Researcher: The target is a head-tail adaptor protein from Bacteroidales.

Target sequence: MRAGLLTETIKIQKPVAVETKYSGKVTEYKDFITTKASVLHLSGSRRVSAGEIINDYSVRFVIRYYHKVTADMIIIHAGVKYRIHDINPEKSKQSLTITAEVINE

Starting nanobody, numbered sequentially along the chain: EVQLVESGGGVVQPGGSLRLSCAASGFSVSTNQLYWYRQAAGIERELIASISTKDYTRYVDSVKGRFTISRDNSENTMYLQMNSLRAEDTGLYYCAARLLTRGVVRLYWGQGTLVTVSS

Co-folded model of the target and the binder:
């Protein structure tokens, strides 16, 4: 892992249970981790990662491997929210590679 | 109003199969990230499977190869096919959907359906 390439700040949020009287249960997202990351925007191509196809609007985040990140978490970078597609630990490099896509309505 | 309703739980023997259903209303299963979670007694709720808007699927290791998440857009329903069931699969199974509404990301849950694996 080249630490000098982790120049961007991201927030990772995880779901935290909040009950309502309608439909039973709603979980809101709360801050979990703020960390430095390298950010690579993947555009214009189809790629396969961990058996998945990744299309336009995909972003690769690389962070240090300090925290358990799960597929139901989201990433916030520069005000943009991202859903997680893939989480690849590289323990020999002490890094975690997260492939994500912008959340749109 | 956003609603998710799980069904299909029951009692099965080890090695058996069940298919869980998650009927959705108030949003489309075709355009939102969907999840299955399970919760055994006294244990934190565990994410076990997810399916993206582009049908990318992900599973935790303990269910990989045995469980299959899918959706039927015409019925607005998500499924979890559970094969080769084990005693440790016993628990409440919840479906969930992640929606972005007015700039806020929320995860909406169903009420759960009970799966009991016992001989």
């Amino acid at each position: 892992m080249r630490a000098g390439l982790l120049t961007e700040t991201i927030k990772i949020q995880k779901p935290v249970a909040v009950e309502t009287k309608y439909s039973g249960k709603v979980t809101e997202y709360k801050d979990f981790i703020t960390t430095k990351a390298s950010v690579l925007h993947l555009s214009g191509s189809r790629r396969v990662s961990a058996g998945e196809i990744i299309n336009d609007y995909s972003v690769r985040f690389v962070i240090r491997y300090y925290h358990k990140v799960t597929a139901d978490m989201i990433i916030i970078h520069a005000g943009v929210k991202y859903r997680i597609h893939d989480i690849n630990p590289e323990k020999s490099k002490q890094s975690l590679t997260i492939t994500a896509e912008v959340i749109n309505e | 109003e956003v609603q998710l309703v799980e069904s299909g739980g029951g009692v099965v023997q080890p090695g058996g199969s069940l298919r869980l259903s998650c009927a959705a209303s108030g949003f489309s299963v075709s355009t939102n990230q969907l999840y299955w979670y399970r919760q055994a007694a006294g244990i934190e709720r565990e994410l076990i499977a997810s399916i993206s808007t582009k049908d990318y699927t992900r599973y935790v290791d303990s269910v990989k190869g045995r469980f299959t998440i899918s959706r039927d857009n015409s019925e607005n329903t998500m499924y979890l096919q559970m094969n080769s069931l084990r005693a440790e699969d016993t628990g409440l199974y919840y479906c969930a959907a992640r929606l972005l509404t007015r700039g806020v990301v929320r995860l909406y849950w169903g009420q759960g359906t009970l799966v009991t694996v016992s001989s």

All structures and outcomes here are computed, not measured.

What happens when the binder takes Leu107Phe in CDR3?

Modeller: Predicted affinity falls sharply. Leu107 rests against target Pro15, and its backbone hydrogen-bonds to that of target Thr27. Phenylalanine yields no reliable pose, so its contacts cannot be read. The ring may be too bulky for this spot. The starting design remains the running best.

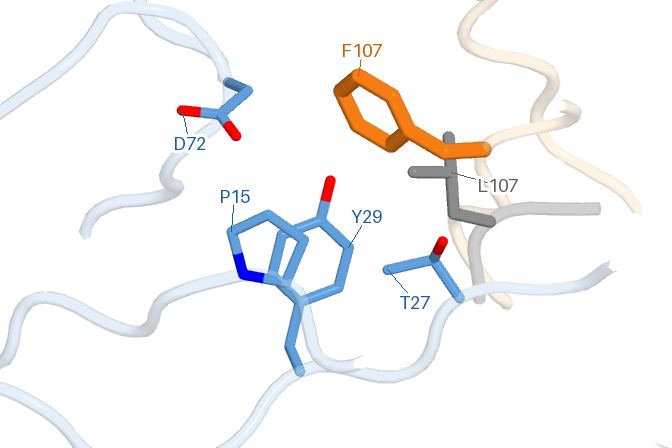
Leu107Phe, with the old side chain in gray, the new one in orange, and target Pro15, Thr27, Tyr29 and Asp72 in blue. These views use one predicted model apiece and draw its polar contacts as dashes; the description keeps to bonds found in a majority of the models.

Researcher: What about Thr101Arg, in the same loop?

Modeller: It ranks about the same and is not kept. Thr101 only grazes target Glu105, and arginine finds no lasting partner. A nearby opposite charge does not guarantee a salt bridge.

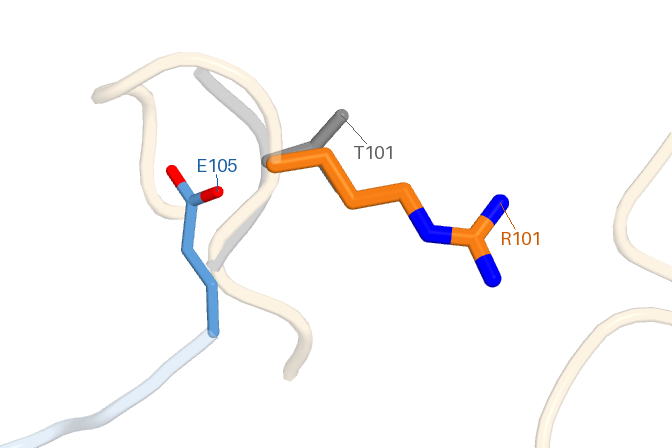
Thr101Arg near target Glu105, with the old binder overlaid on the new pose.

Researcher: How does Arg58Asn in CDR2 fare?

Modeller: The modelled interaction gets stronger, and this becomes the running best. Arg58 forms a salt bridge with target Asp86 and a hydrogen bond to the backbone of target Ile87. Asparagine instead lies against target Ala71 and bonds to the backbone of target His85.

Elsewhere, binder Gln33 gains contact with target Arg83 and a bond to the target's Ile84 backbone, while binder Tyr35 bonds to the target's Ala71 backbone. Binder Thr53 loses its hold on target Arg83, and binder Val105 leaves target Ile74. The shorter side chain may let its neighbours settle against the target backbone, outweighing those losses.

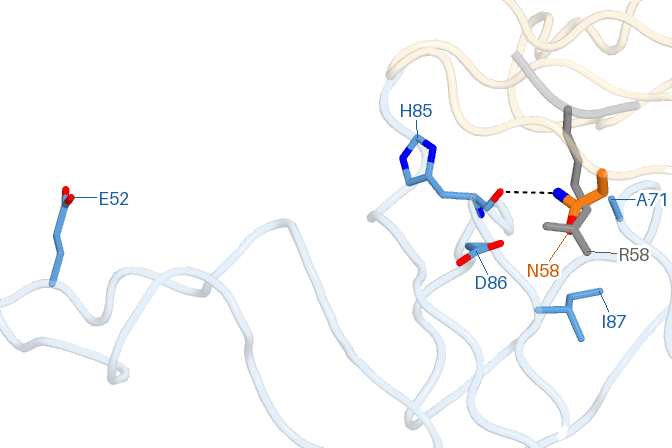
Arg58Asn with target Ala71, His85, Asp86 and Ile87.

Researcher: With Asn58 in place, what does Thr53Trp in CDR2 do?

Modeller: It ranks far worse. Thr53 now just brushes target Arg83, His85 and Glu101. Tryptophan presses against that arginine, but binder Gln33, Tyr35 and Ser52 lose their hydrogen bonds to target Ile84, Ala71 and His85, respectively. The large ring probably keeps the surrounding residues from seating closely.

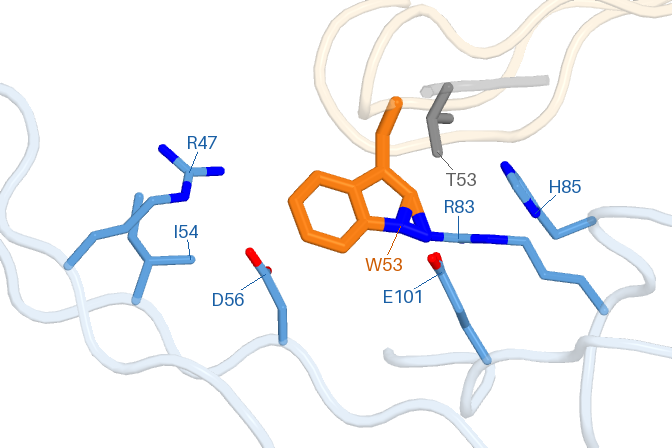
Thr53Trp among target residues including Arg83, His85 and Glu101.

Researcher: And Tyr56Leu, also in CDR2?

Modeller: That substitution is predicted to be very harmful. Tyr56 covers target His85 and Asp86, whereas leucine reaches only the histidine. Binder Val105 picks up target Lys81, but the same hydrogen bonds from binder Gln33, Tyr35 and Ser52 disappear. A flat ring with a polar tip seems better suited to this polar stretch of strand.

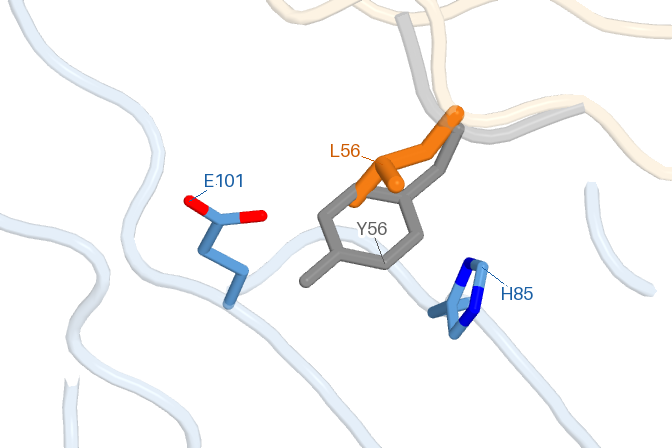
Tyr56Leu near target His85 and Glu101, with the old binder overlaid on the new pose.

Researcher: What comes of Arg98Tyr in CDR3?

Modeller: It scores below the running best. Arg98 lies against target Tyr29 and Ile74 and hydrogen-bonds to the backbone of target Asp72 and Met73. Tyrosine trades all that for contact with the aspartate, and binder Leu100 loses target Ile103. New hydrogen bonds from binder Asn58 and Leu107 do not compensate. A rigid ring may be unable to follow arginine's path.

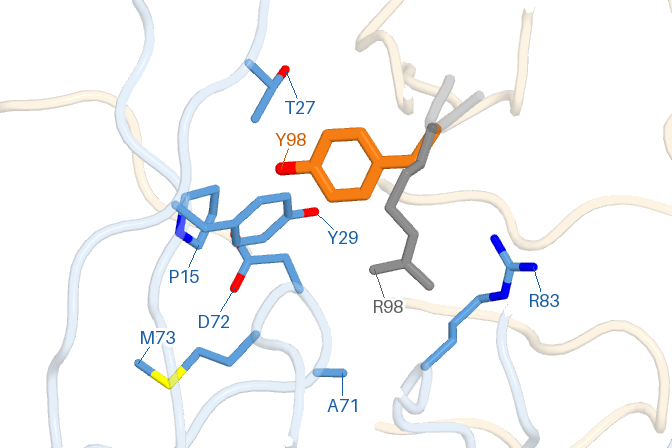
Arg98Tyr with target Tyr29, Asp72, Met73 and Arg83.

Researcher: How about Tyr108Gly, at the end of CDR3?

Modeller: The modelled interaction gets much weaker. Tyr108 sits against target Val26, while glycine makes no stable contact. The binder shifts, and its Gln33, Tyr35 and Arg98 all lose interactions. Removing the ring and loosening the backbone likely takes away a support for the whole pose.

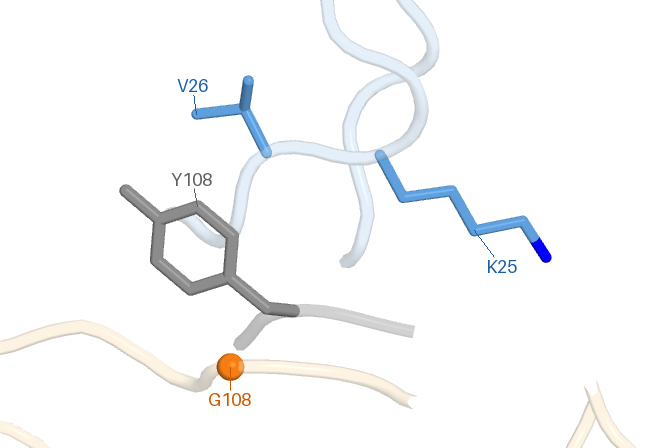
Tyr108Gly beside target Lys25 and Val26.

Researcher: What is the result of Arg106Phe, nearby in CDR3?

Modeller: Predicted affinity falls. Both side chains touch target Val26 and Glu28, but only arginine can form the salt bridge with the glutamate. Losing that charge pair is the simplest explanation, although binder Gln33, Arg98 and Gln111 also give up contacts.

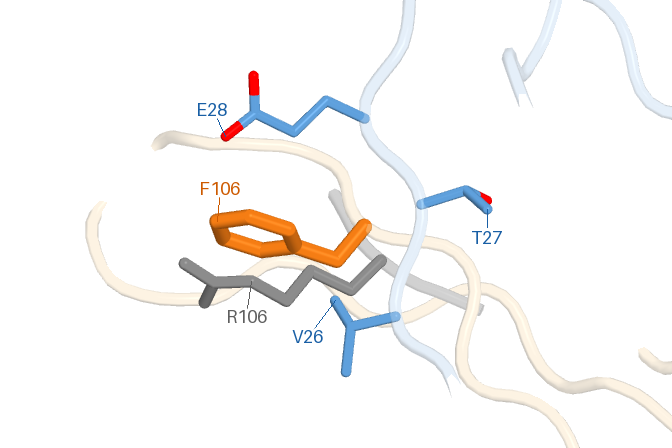
Arg106Phe with target Val26, Thr27 and Glu28.

Researcher: Where does Leu107Val rank?

Modeller: It ranks worse than the running best. Valine touches target Thr27 but lacks leucine's backbone bond to it and its contact with target Pro15. Binder Lys54 gains a salt bridge with target Asp56, yet other contacts go, and binder Arg45 comes close to the similarly charged target Lys25. Valine may be too short to fill the site while keeping the backbones paired.

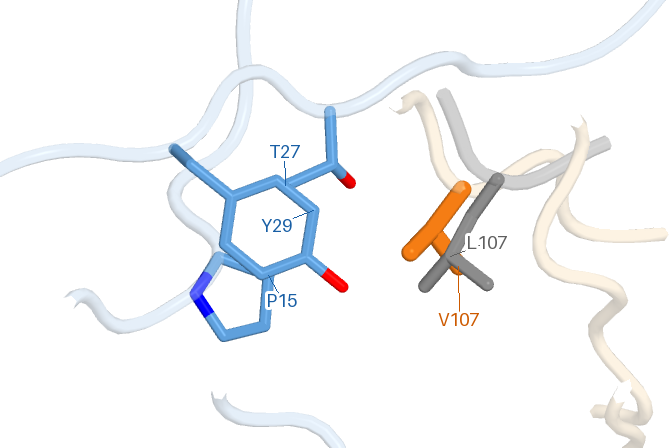
Leu107Val with target Pro15, Thr27 and Tyr29.

Researcher: What does the trial of Gly103Trp in CDR3 show?

Modeller: It is predicted to be harmful. Gly103 skims target Lys81 and Glu105, and tryptophan finds no firm contact despite its size. Binder Asn58 and Leu107 gain interactions, while binder Tyr37, Arg98 and Leu100 lose some. The loop may rely on glycine's small size or backbone freedom.

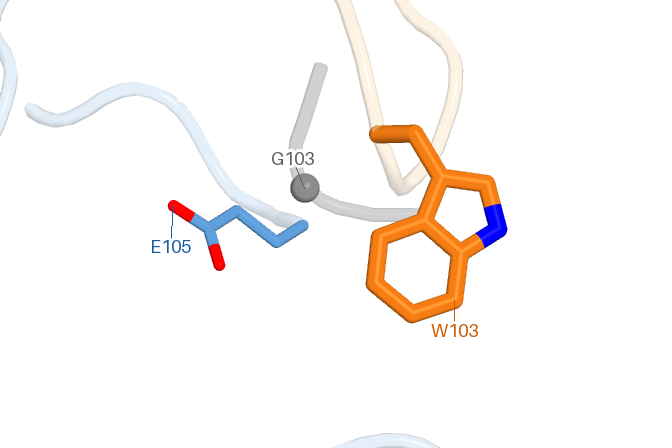
Gly103Trp near target Glu105.

Researcher: And Arg102Leu, right beside it?

Modeller: The modelled interaction gets weaker. Neither residue holds a contact with the target. Binder Gln33 parts from target Arg83 and binder Gln111 from target Lys25, but the local contacts do not explain the result.

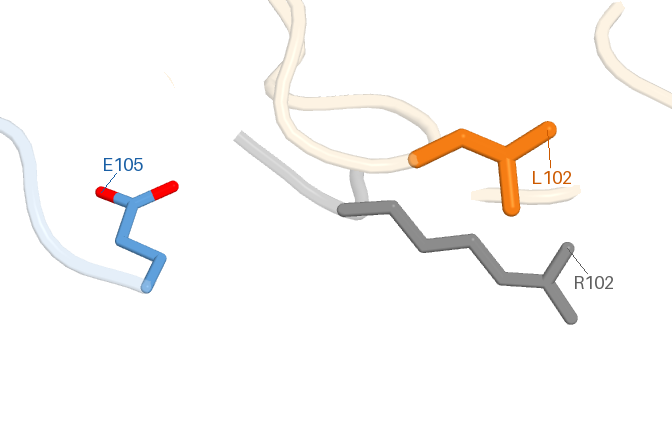
Arg102Leu near target Glu105.

Researcher: How does Thr53Gln in CDR2 compare?

Modeller: It scores below the running best. Unlike the loosely touching threonine, glutamine leans on target Arg83 and hydrogen-bonds to it. However, binder Gln33 loses that arginine, and binder Tyr35 and Ser52 lose their bonds to target Ala71 and His85. As with tryptophan, a larger residue seems to gain its own contact at its neighbours' expense.

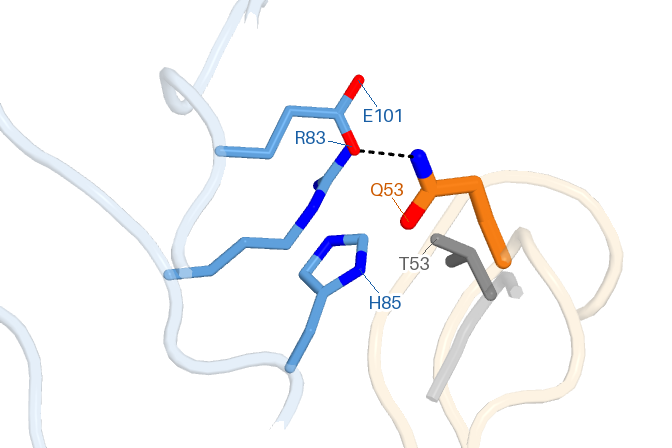
Thr53Gln with target Arg83, His85 and Glu101.

Researcher: What happens with Arg98Met in CDR3?

Modeller: Predicted affinity rises, so Met98 joins Asn58 in the running best. Of arginine's contacts, methionine keeps only target Ile74. Binder Val105 also meets that isoleucine, binder Thr53 bonds to target Glu101, and the backbone of binder Arg102 bonds to target Glu105. Binder Ser52, Tyr56 and Gln111 lose contacts.

A flexible, uncharged chain plausibly suits this hydrophobic spot, fitting where tyrosine does not and avoiding a positive charge near target Arg83.

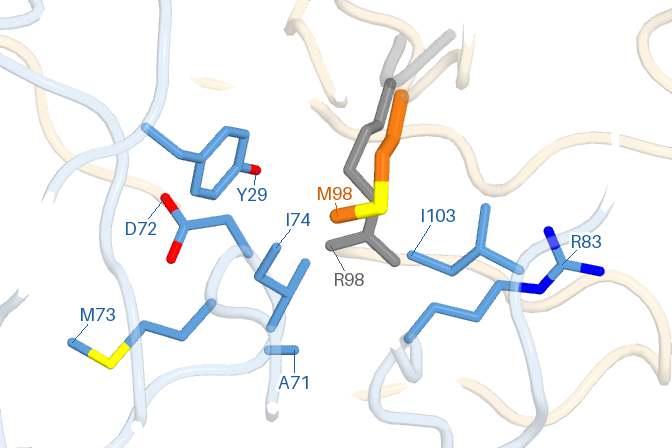
Arg98Met with target Tyr29, Asp72, Met73, Ile74 and Arg83.

Researcher: On that background, what about Lys54His in CDR2?

Modeller: Predicted affinity is essentially unchanged, and lysine stays. Lys54 touches target Asp56 and His85, forming a salt bridge with the aspartate. Histidine instead hydrogen-bonds to target Glu101, apparently an even trade.

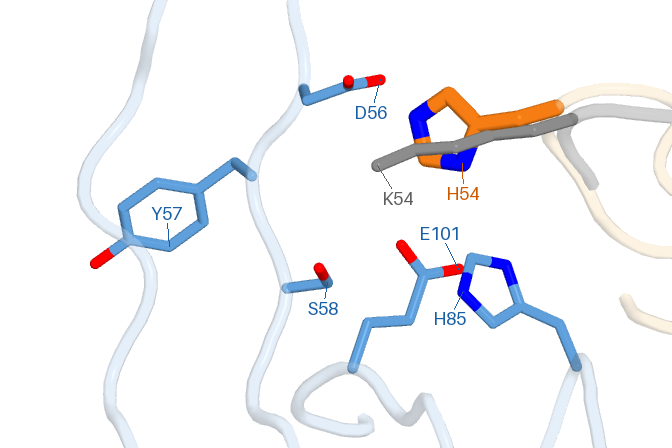
Lys54His with target Asp56, His85 and Glu101.

Researcher: What does Gln33Ser in CDR1 do?

Modeller: It ranks better and is carried into the running best. Gln33 rests on target Arg83 and bonds to the backbone of target Ala71 and Ile84. Serine replaces these with a hydrogen bond to the arginine. Binder Ser52 regains its bond to target His85, and binder Tyr56 its contact with target Asp86. The smaller residue may give CDR2 room to settle.

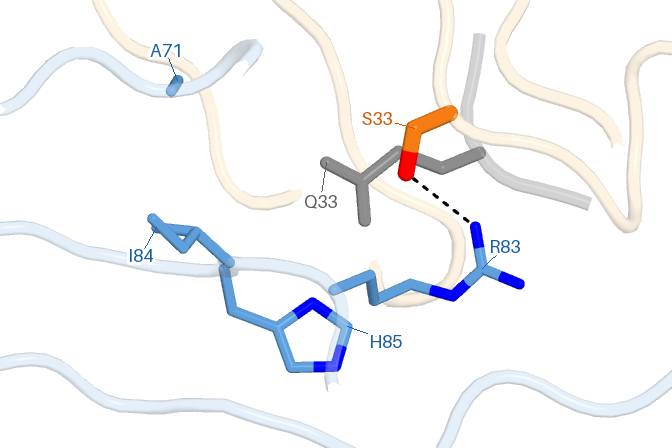
Gln33Ser with target Ala71, Arg83, Ile84 and His85.

Researcher: How does Leu107Glu in CDR3 turn out?

Modeller: It scores far below the running best. Glutamate keeps the backbone bond to target Thr27 and forms a salt bridge with target Arg83, but abandons target Pro15. The binder moves: its Asn32 and Ser33 bond to target Asn104, its Ser33 releases target Arg83, and its Tyr35 loses target Ala71 and Asp72. The new charge pair may pull the binder into a poorer fit.

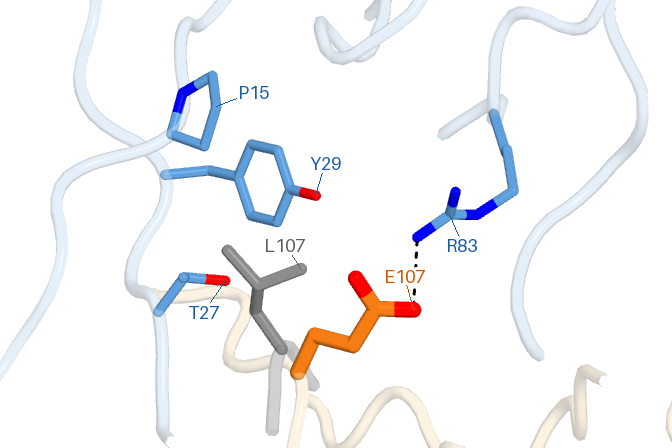
Leu107Glu with target Pro15, Thr27, Tyr29 and Arg83.

Researcher: And Met98Val?

Modeller: That ranks worse, so methionine stays. Valine touches target Tyr29 in place of target Ile74. Binder Thr31 and Val105 gain contacts, but binder Ser33 and Thr53 lose target Arg83, and binder Tyr35 loses its bond to target Ala71. Hydrophobicity alone seems insufficient without methionine's reach and flexibility.

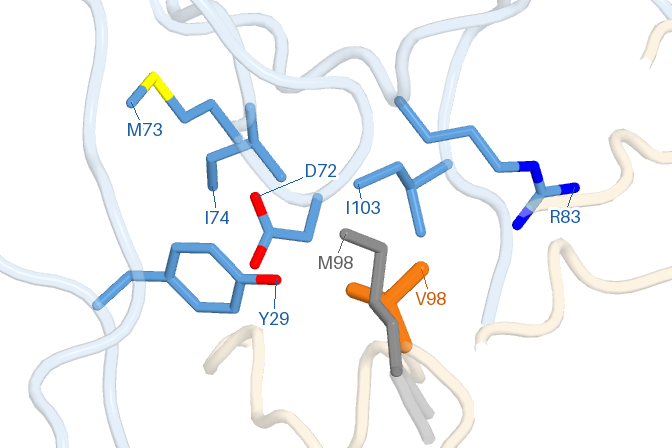
Met98Val with target Tyr29, Ile74 and Arg83.

Researcher: Which design is best overall?

Modeller: The one with Gln33Ser+Arg58Asn+Arg98Met. It ranks far better than the start, and its interface is predicted with confidence.

Final sequence: EVQLVESGGGVVQPGGSLRLSCAASGFSVSTNSLYWYRQAAGIERELIASISTKDYTNYVDSVKGRFTISRDNSENTMYLQMNSLRAEDTGLYYCAAMLLTRGVVRLYWGQGTLVTVSS

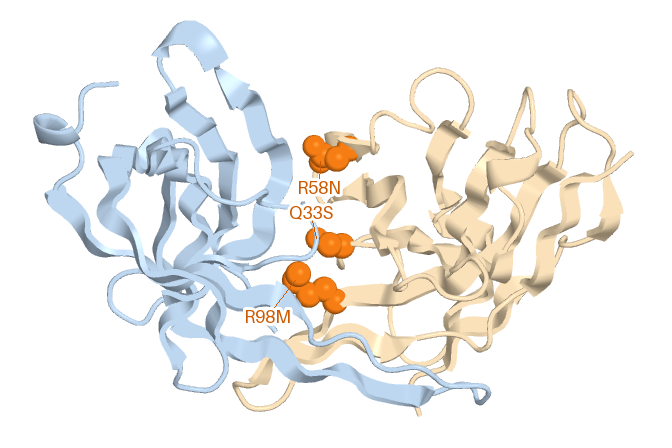
The final complex, with the target in pale blue, the binder in pale orange and the side chains of Gln33Ser+Arg58Asn+Arg98Met as orange spheres.

Researcher: What does this target want from a binder?

Modeller: The predictions favor pairing with the target strand from Lys25 to Glu28. Binder Leu107 and Trp109 supply backbone hydrogen bonds, binder Tyr108 covers target Val26, and binder Arg106 offers a positive charge to target Glu28. Leucine at 107 outranks the larger, shorter and charged alternatives tried.

Around target Ala71 and the target strand from Arg83 to Asp86, they favor compact polar residues at binder positions 33, 53 and 58, with tyrosine at 56. Target Ile74 is best served by a flexible hydrophobic chain, binder Met98. Binder Tyr35, Tyr37 and Leu47 surround target Asp72, and binder Leu100 meets the target's C-terminal tail, though no trial varies them.

The predictions argue against bulk at binder positions 53 and 103, a ring or short branched chain at 98, removing the rings at 56 and 108, and hydrophobic replacements for the arginines at 102 and 106. An added salt bridge or hydrogen bond should be weighed against the neighbouring contacts it displaces.